# Side-chain swaps in an antibody Fv against a Clostridioides DUF6877 protein

The antibody Fv covered a largely helical surface of a DUF6877 family protein from Clostridioides, where charged and polar side chains lay alongside exposed aromatic rings. All structures and effects described here are computed predictions, unverified by experiment.

Target sequence: MKNKVEINNIQQLNDALNKYNIPFDVLSDIDRRICGWMATGGNEDDAYIKQQYRYVEKFINLFCD

Starting Fv: VH: QVQLQESGAGLVKPSETLSLTCGVAGGYFELHDWSWIRQPPGKGLEWIGEIDGDASTNYNPSLKSRVTISVDTSKSQFSLKLSSVTAADTAVYYCARNDLGGGDYSALDYWGQGTLVTVSS VL: DIQMTQSPSILSASVGDRVTITCRASQSISIRLAWYQQKPGKAPTLVIYDTSLRFSGVPSRFSGTESGTEFTLTISSLQPDDFATYYCQQYDSLPYTFGQGTKLEIK

The predicted pose of the binder on its target:
């Protein structure tokens, strides 16, 4: 099992992004998607936002120590 | 940053198998899904299928009986085989990277330059 | 399969013009729509993803919007580099499908 982190809310996302060394291009893409979604009237519990959690988890589990 | 390059024979005889390989340099090979797309000369784009790092595939139903996509993660390569080709399979074939942040299904953020495959006797 | 219908098929315009290209989905595709630019003899390049997000390096004159199942690519002030064929693509469900393309030509 290679899961180093589980992310299920924005606070846990922020904690993970502060703990692990995430390349700027990945951080920038995540920020764009989340901010864009919220600007259209979306909210934090939407599936689109939870997709970003799975993206960050996958990156950390594969490429971060 | 990421570069994709198609390779394989540019001429295939009718009823034979078209075979292409896409080499990937840079980037996060195991994180992404990888797609094959084709474009007949002067025409539009058709998605052929995709593969992930675990070799799980999705194929366009219009081609599913004839298509096989495979991956070799140790070489950062994925490949396409299309069997029983006809003149209708003449096209430029592209490999492309599925955008990671889109979830299960995503846009295609980086493409190879394309390779023309002609089906002719 | 979800059909993507682009209009117009050919659009003639001059440098500096504001142009719009439309793509209609045959059913709801949420925000899962991309726009690609393709120049002759070249591969497509991603311009817009998730309806309105500009891909890395894409100039701010490109924008995307939607209303229901109708999606619009807008170029606010056409530059010489923008003359190309544009394709939309849905990725809400398999198989991914593309519009038939819009050729943007110099007038």
């Amino acid at each position: 099992m290679k899961n180093k982190v589980e992310i299920n809310n924005i606070q846990q996302l922020n904690d993970a992004l502060n703990k692990y060394n995430i390349p700027f291009d990945v951080l920038s893409d995540i920020d764009r998607r989340i901010c864009g979604w919220m600007a259209t009237g979306g909210n934090e519990d939407d599936a689109y936002i939870k997709q970003q959690y799975r993206y960050v988890e996958k990156f950390i589990n594969l490429f971060c120590d | 940053q990421v570069q994709l390059q198609e390779s394989g024979a540019g001429l295939v005889k009718p009823s034979e198998t078209l075979s292409l390989t896409c080499g990937v340099a840079g980037g996060y090979f195991e994180l992404h899904d990888w797609s094959w797309i084709r474009q007949p000369p002067g025409k539009g784009l058709e998605w052929i299928g995709e593969i992930d790092g675990d070799a799980s595939t999705n194929y366009n139903p219009s081609l599913k009986s004839r298509v096989t996509i495979s991956v070799d993660t140790s070489k950062s390569q994925f490949s396409l085989k299309l069997s029983s080709v006809t003149a209708a399979d003449t096209a430029v074939y592209y490999c492309a990277r599925n955008d990671l942040g889109g979830g299960d299904y995503s846009a295609l953020d980086y493409w190879g330059q394309g390779t023309l495959v002609t089906v002719s006797s | 399969d979800i059909q993507m219908t682009q209009s117009p098929s050919i659009l003639s315009a001059s440098v500096g013009d504001r142009v719009t290209i439309t793509c209609r989905a045959s059913q709801s595709i949420s925000i899962r729509l991309a726009w690609y630019q393709q120049k002759p003899g070249k591969a497509p390049t991603l311009v817009i993803y998730d309806t309105s997000l500009r891909f890395s390096g894409v100039p701010s004159r490109f924008s995307g919007t939607e209303s229901g199942t109708e999606f619009t690519l807008t170029i606010s002030s056409l530059q010489p580099d923008d003359f190309a064929t544009y394709y939309c693509q849905q990725y809400d469900s398999l198989p991914y499908t593309f519009g038939q393309g819009t050729k943007l030509e110099i007038k």

Binder residues carry HC (heavy chain) or LC (light chain), and unprefixed residues belong to the target. Numbering is sequential along each chain.

Initially, HC Y28 and HC L31 rested on F59 and F63, while HC L100 in CDR-H3 lay against Y55. HC D99 and LC D50 formed salt bridges with R33, and LC I31 covered W37 and Y48. Each candidate was built on and compared with the baseline, the best design up to that point.

## HC Y28F + LC R32Y

Relative to the baseline, HC Y28F + LC R32Y was likely neutral for binding. Phenylalanine covered F59 and F63 as tyrosine had, suggesting that the hydroxyl mattered little. LC Y32, like the arginine it replaced, only grazed the target, and HC G101 lost its backbone hydrogen bond to Q52. Neither swap was kept.

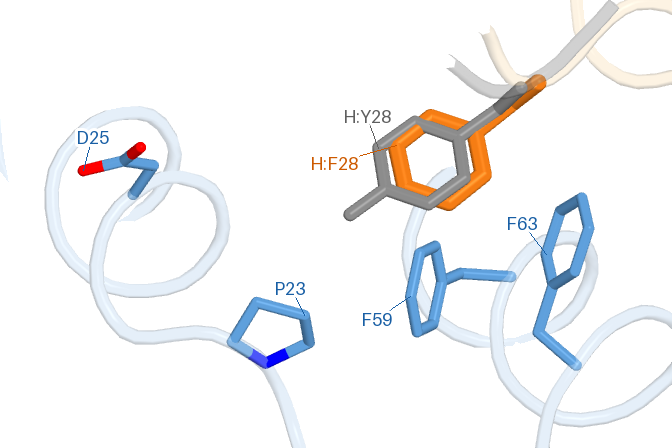
HC Y28F near P23, F59 and F63, with the old side chain gray, the new one orange and target residues blue. These views use one predicted model apiece and draw its polar contacts as dashes; the description keeps to bonds found in a majority of the models.

## HC D99Y

The model suggested that HC D99Y left affinity about where it was. Aspartate had paired with R33 but sat near the like-charged D29. Tyrosine lay against both and hydrogen-bonded to D29, so relief of repulsion may have offset the lost salt bridge. The baseline stood.

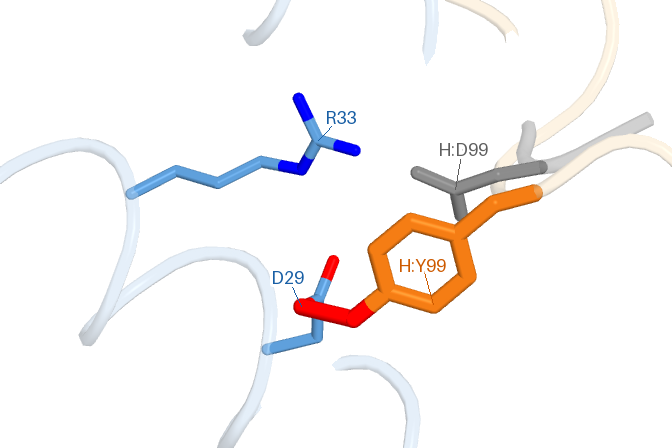
HC D99Y beside D29 and R33.

## HC Y28H

HC Y28H was expected to weaken binding. The complex could not be modelled reliably, leaving no contacts to interpret. The smaller, more polar imidazole may have been a poorer partner for F59 and F63, and tyrosine was retained.

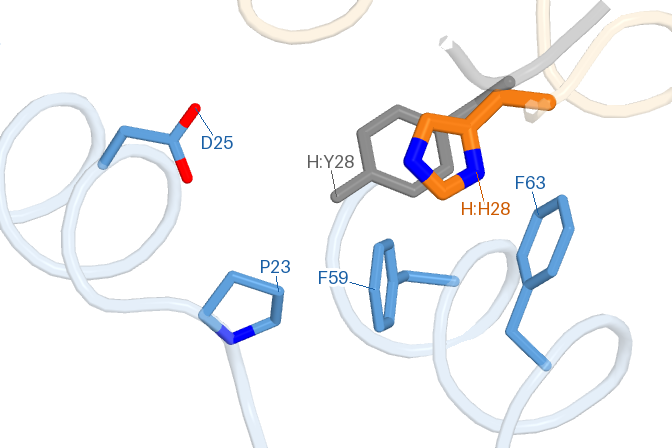
HC Y28H near P23, F59 and F63.

## HC L100Q

HC L100Q likely favored complex formation. Leucine had engaged only Y55, whereas glutamine kept that contact, reached R33 and hydrogen-bonded to Q51 and Q52. An amide can both donate and accept hydrogen bonds, which probably suited this polar site better than a hydrocarbon. The close approach of HC D99 to D29 also disappeared, although so did the bond from HC G101 to Q52. This candidate became the baseline.

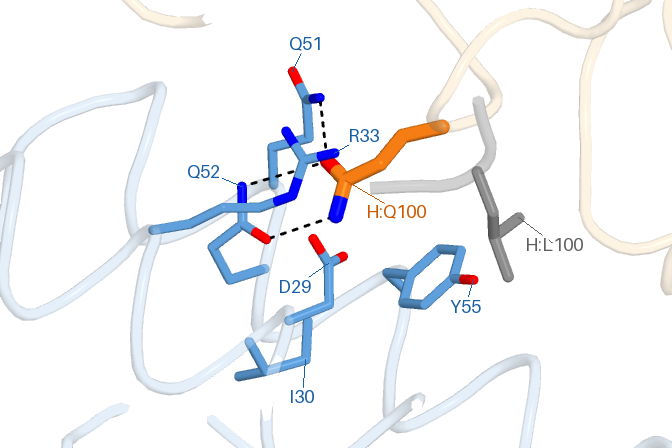
HC L100Q among R33, Q51, Q52 and Y55.

## HC G102E + LC S30L

With HC G102E + LC S30L, the Fv was predicted to bind neither more tightly nor more weakly. Glycine had skimmed Q51, and glutamate instead formed a salt bridge with K58. LC L30 gave up the serine's marginal contact with W37. The new ion pair may have barely repaid the cost of displacing water from its charges. Both swaps were dropped.

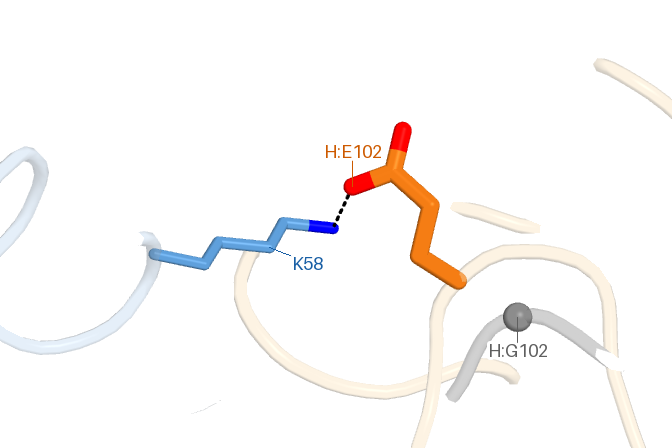
HC G102E beside K58.

## HC Q100L + HC Y105L + LC S30W

The computed result for HC Q100L + HC Y105L + LC S30W was a loss in binding. Restoring HC L100 removed the hydrogen bonds to Q51 and Q52, and HC L105 lost the tyrosine's contact with Q51. LC W30 merely brushed A47 and Y48. The outcome was consistent with the earlier benefit of glutamine, though the other swaps may have contributed. None was kept.

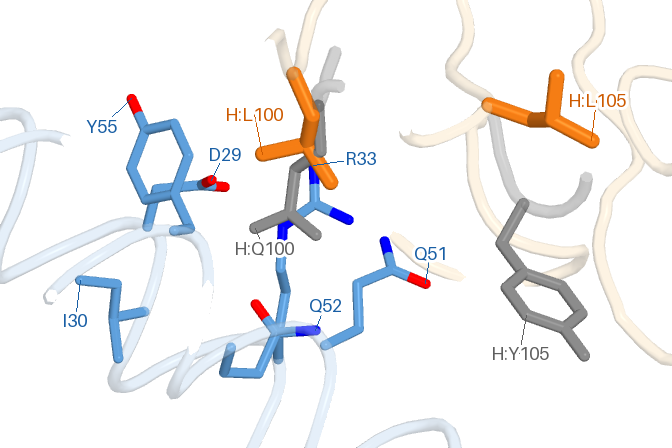
HC Q100L + HC Y105L near R33, Q51, Q52 and Y55.

## HC E30W + HC Q100E + HC Y105S

HC E30W + HC Q100E + HC Y105S was likely highly detrimental to binding and was discarded. In the baseline, the HC E30 backbone bonded to K58, and the other two residues engaged Q51. No dependable arrangement emerged for the candidate, so contacts could not explain the result. Burying a negative charge at HC 100, near D29, was one possible cause.

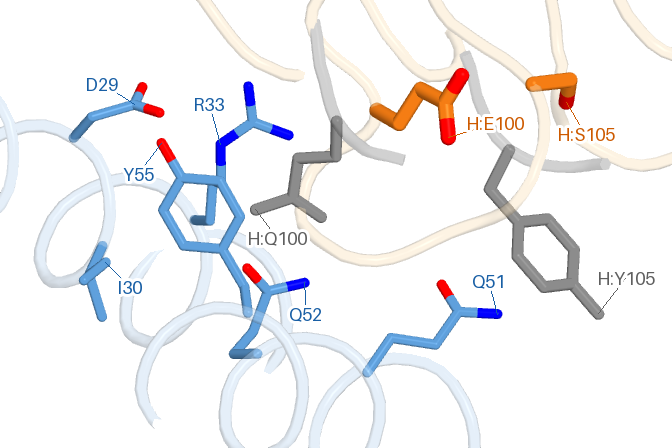
HC Q100E + HC Y105S near D29, R33, Q51 and Q52.

## HC Y28F

According to the model, HC Y28F alone left affinity essentially unchanged. Phenylalanine held on to F59 and F63 but lacked the contact that tyrosine made with V26 in this baseline. The six-membered ring therefore appeared to do most of the work. Tyrosine stayed.

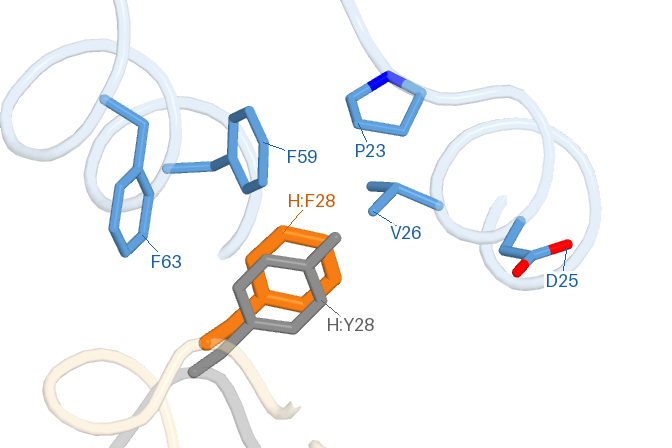
HC Y28F near V26, F59 and F63.

## HC L31Y + LC R32Y

HC L31Y + LC R32Y was expected to improve binding. HC Y31 covered Y55, K58 and F59 as leucine had, and added a backbone hydrogen bond to K58. In CDR-L1, LC Y32 settled against Y48, which arginine had scarcely reached. HC Y28 also gained P23, while LC Y49 lost a hydrogen bond to D29. Broader aromatic packing may have explained the gain, but neither swap was tested alone. Both were carried forward.

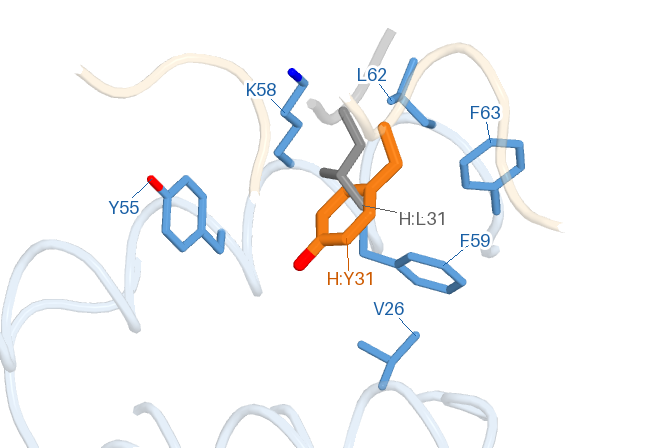
HC L31Y beside Y55, K58 and F59.

## HC Y31L + HC D99S + LC S52F

HC Y31L + HC D99S + LC S52F likely promoted complex formation. The restored HC L31 kept the tyrosine's contacts, including the backbone bond. HC S99 replaced the salt bridge to R33 with a hydrogen bond, removing a negative charge from the vicinity of D29. In CDR-L2, where serine had made no lasting contact, LC F52 lay over G36 and T40.

Glycine leaves a helix backbone exposed, so G36 plausibly offered a flat seat for the ring. Elsewhere, HC H32 met Y55 and LC Y32 hydrogen-bonded to Q51. The contributions could not be separated, and all three swaps entered the baseline.

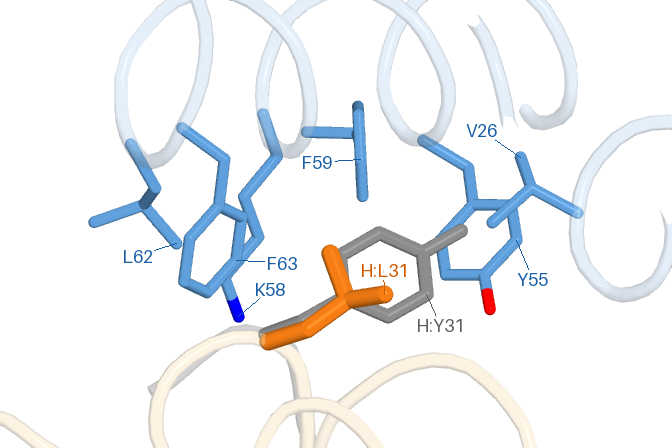
HC Y31L beside Y55, K58 and F59.

## HC S99I + LC Y49G

Once HC S99I + LC Y49G was introduced, the Fv became a much weaker binder in the model. Isoleucine could not reproduce the serine's hydrogen bond to R33, and glycine removed the framework ring that had rested on the same arginine. HC L31 also lost its backbone bond to K58. Stripping partners from R33 probably accounted for much of the decline, and the candidate was set aside.

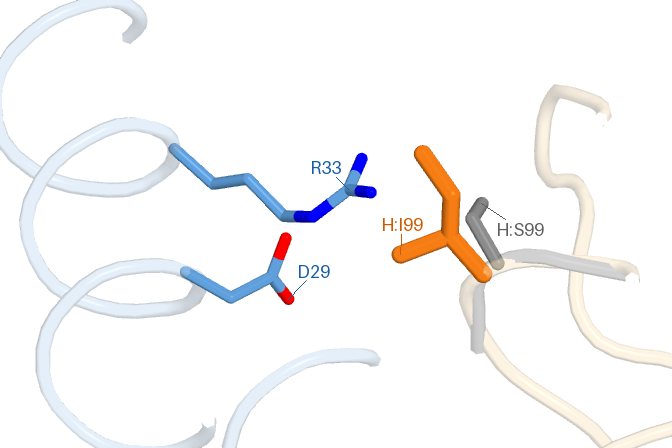
HC S99I beside D29 and R33.

## HC E30I + HC D33H + HC Y105H

The prediction for HC E30I + HC D33H + HC Y105H was a loss of affinity. All three original residues had touched the target only lightly. Isoleucine gained firmer contact with L62, but neither histidine found a stable partner. Hydrogen bonds from the HC L31 backbone to K58 and from HC Q100 to D29 disappeared, suggesting an indirect effect on loop shape. The swaps were not retained.

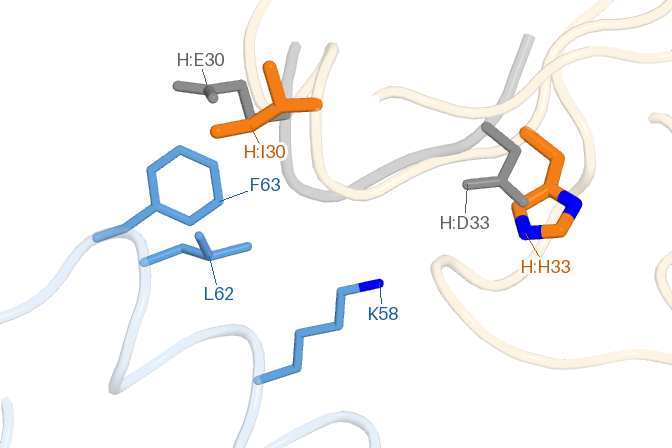
HC E30I + HC D33H near K58, L62 and F63.

## HC Q100L + LC F52S

Compared with the baseline, HC Q100L + LC F52S was likely very harmful to binding. Leucine still met R33 and Y55 but could not make the glutamine's hydrogen bonds, here to D29 and Q52. Serine left G36 and T40 uncovered, and LC Y32 lost its bond to Q51. The large drop probably reflected losing polar and nonpolar contacts together. Both reversions were rejected.

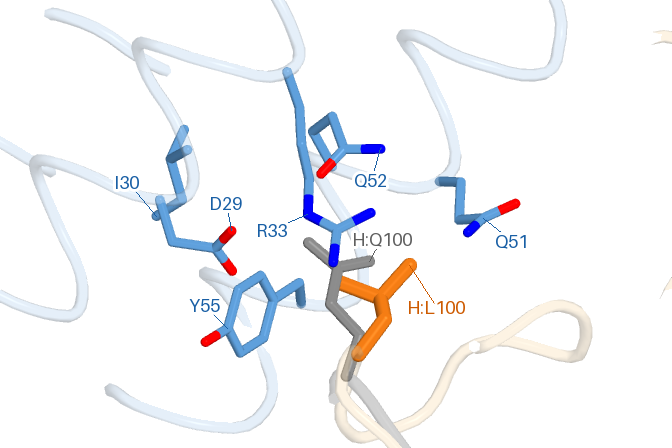
HC Q100L among D29, R33, Q52 and Y55.

## HC Q100H

The model suggested that HC Q100H raised affinity. Histidine preserved the hydrogen bond to Q52 and the packing against R33 and Y55, and added contact with Q51. The bond to D29 was lost, as were contacts of HC H32 with Y55 and LC I31 with W37. A flat, less flexible ring that could still hydrogen-bond may have filled this site better than the amide. The swap was adopted.

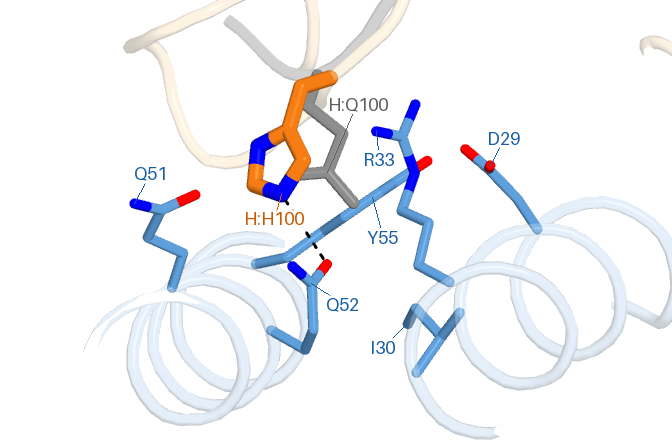
HC Q100H among R33, Q51, Q52 and Y55.

## HC Y28W + HC L31I + HC G101R

HC Y28W + HC L31I + HC G101R was expected to weaken binding sharply. Tryptophan kept the tyrosine's partners, and isoleucine extended to L62 and F63. However, HC 31 and HC 101 both lost their backbone hydrogen bonds to K58, and arginine only grazed Y55. HC H100 exchanged its contacts with Q51 and Q52 for bonds to D29 and R33. Added bulk or branching may have displaced the loops. The baseline was unchanged.

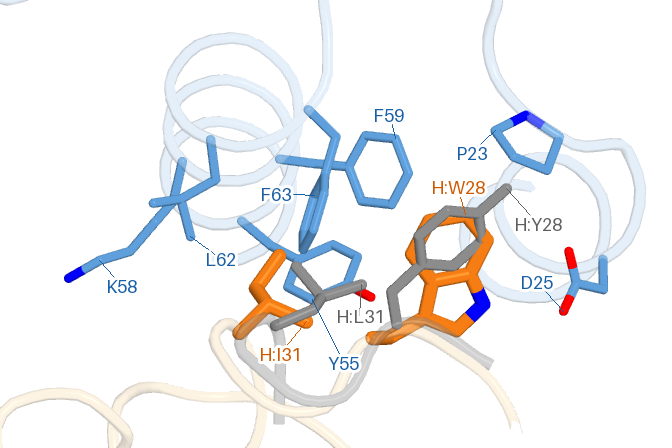
HC Y28W + HC L31I near P23, K58, F59, L62 and F63.

## HC G102L

HC G102L likely disfavored complex formation. Glycine had hardly reached Y55, whereas leucine lay against Q51, R54 and K58, and further contacts formed elsewhere. These gains did not explain the outcome. The loop may have paid a conformational price for leucine, although glutamate had been tolerated here in an earlier pair of swaps. Glycine was kept.

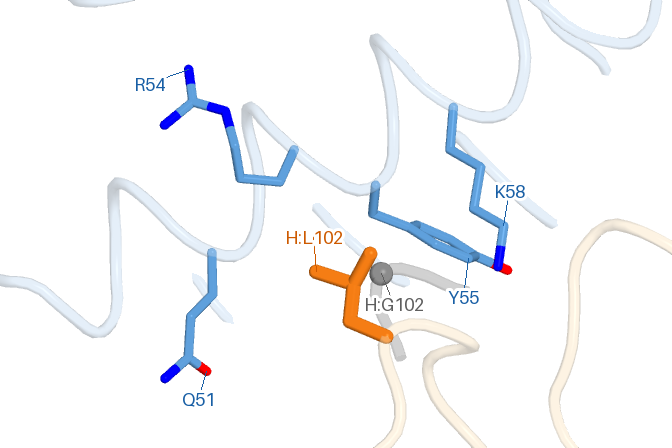
HC G102L near Q51, R54, Y55 and K58.

## HC D54E

With HC D54E, predicted binding became neither tighter nor weaker. Neither acidic side chain at this CDR-H2 position engaged the target consistently, so the extra methylene presumably had nothing to act on. The swap was not adopted.

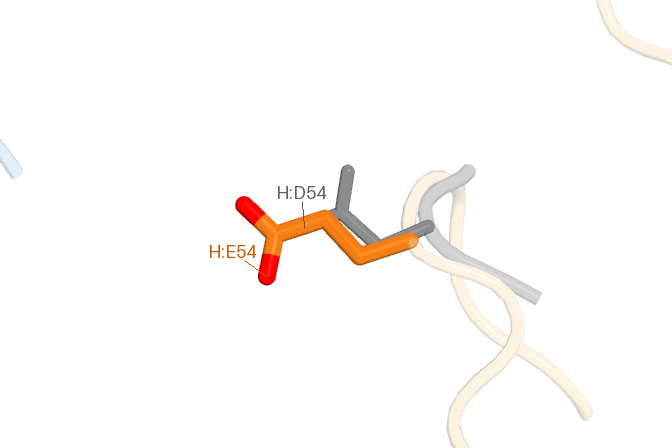
HC D54E, with no target residue close enough to be drawn.

## The resulting design

The best design was the HC Q100H candidate, predicted to bind far better than the starting Fv. Its net changes were HC D99S + HC L100H + LC R32Y + LC S52F.

Final Fv: VH: QVQLQESGAGLVKPSETLSLTCGVAGGYFELHDWSWIRQPPGKGLEWIGEIDGDASTNYNPSLKSRVTISVDTSKSQFSLKLSSVTAADTAVYYCARNSHGGGDYSALDYWGQGTLVTVSS VL: DIQMTQSPSILSASVGDRVTITCRASQSISIYLAWYQQKPGKAPTLVIYDTFLRFSGVPSRFSGTESGTEFTLTISSLQPDDFATYYCQQYDSLPYTFGQGTKLEIK

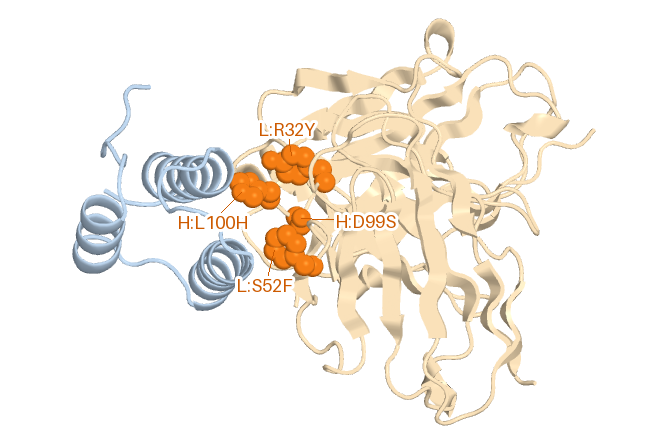
The whole final complex, with the target pale blue, the binder pale orange and side chains that differ from the start as orange spheres.

## What the target wants from a binder

At the center, the predictions favored a polar, uncharged residue at HC 100 that could hydrogen-bond to Q52 while packing against R33 and Y55. Single swaps placed histidine above glutamine, and glutamine above leucine. R33 was further held by a small hydrogen-bonding residue at HC 99, the carboxylate of LC D50, and packing from LC Y49 and LC L53.

Around this center, the predictions favored nonpolar cover: tyrosine or phenylalanine at HC 28 over F59 and F63, and leucine or tyrosine at HC 31 over Y55, K58 and F59. LC F52 over G36, W37 and T40 and LC Y32 near Q51 were supported only in combination with other swaps.

The predictions argued against histidine at HC 28 and leucine at HC 100 or HC 102. They also disfavored combinations that removed partners from R33, placed an acid at HC 100, or disrupted the backbone bonds from HC L31 and HC G101 to K58. Extra contacts alone did not reliably improve predicted binding.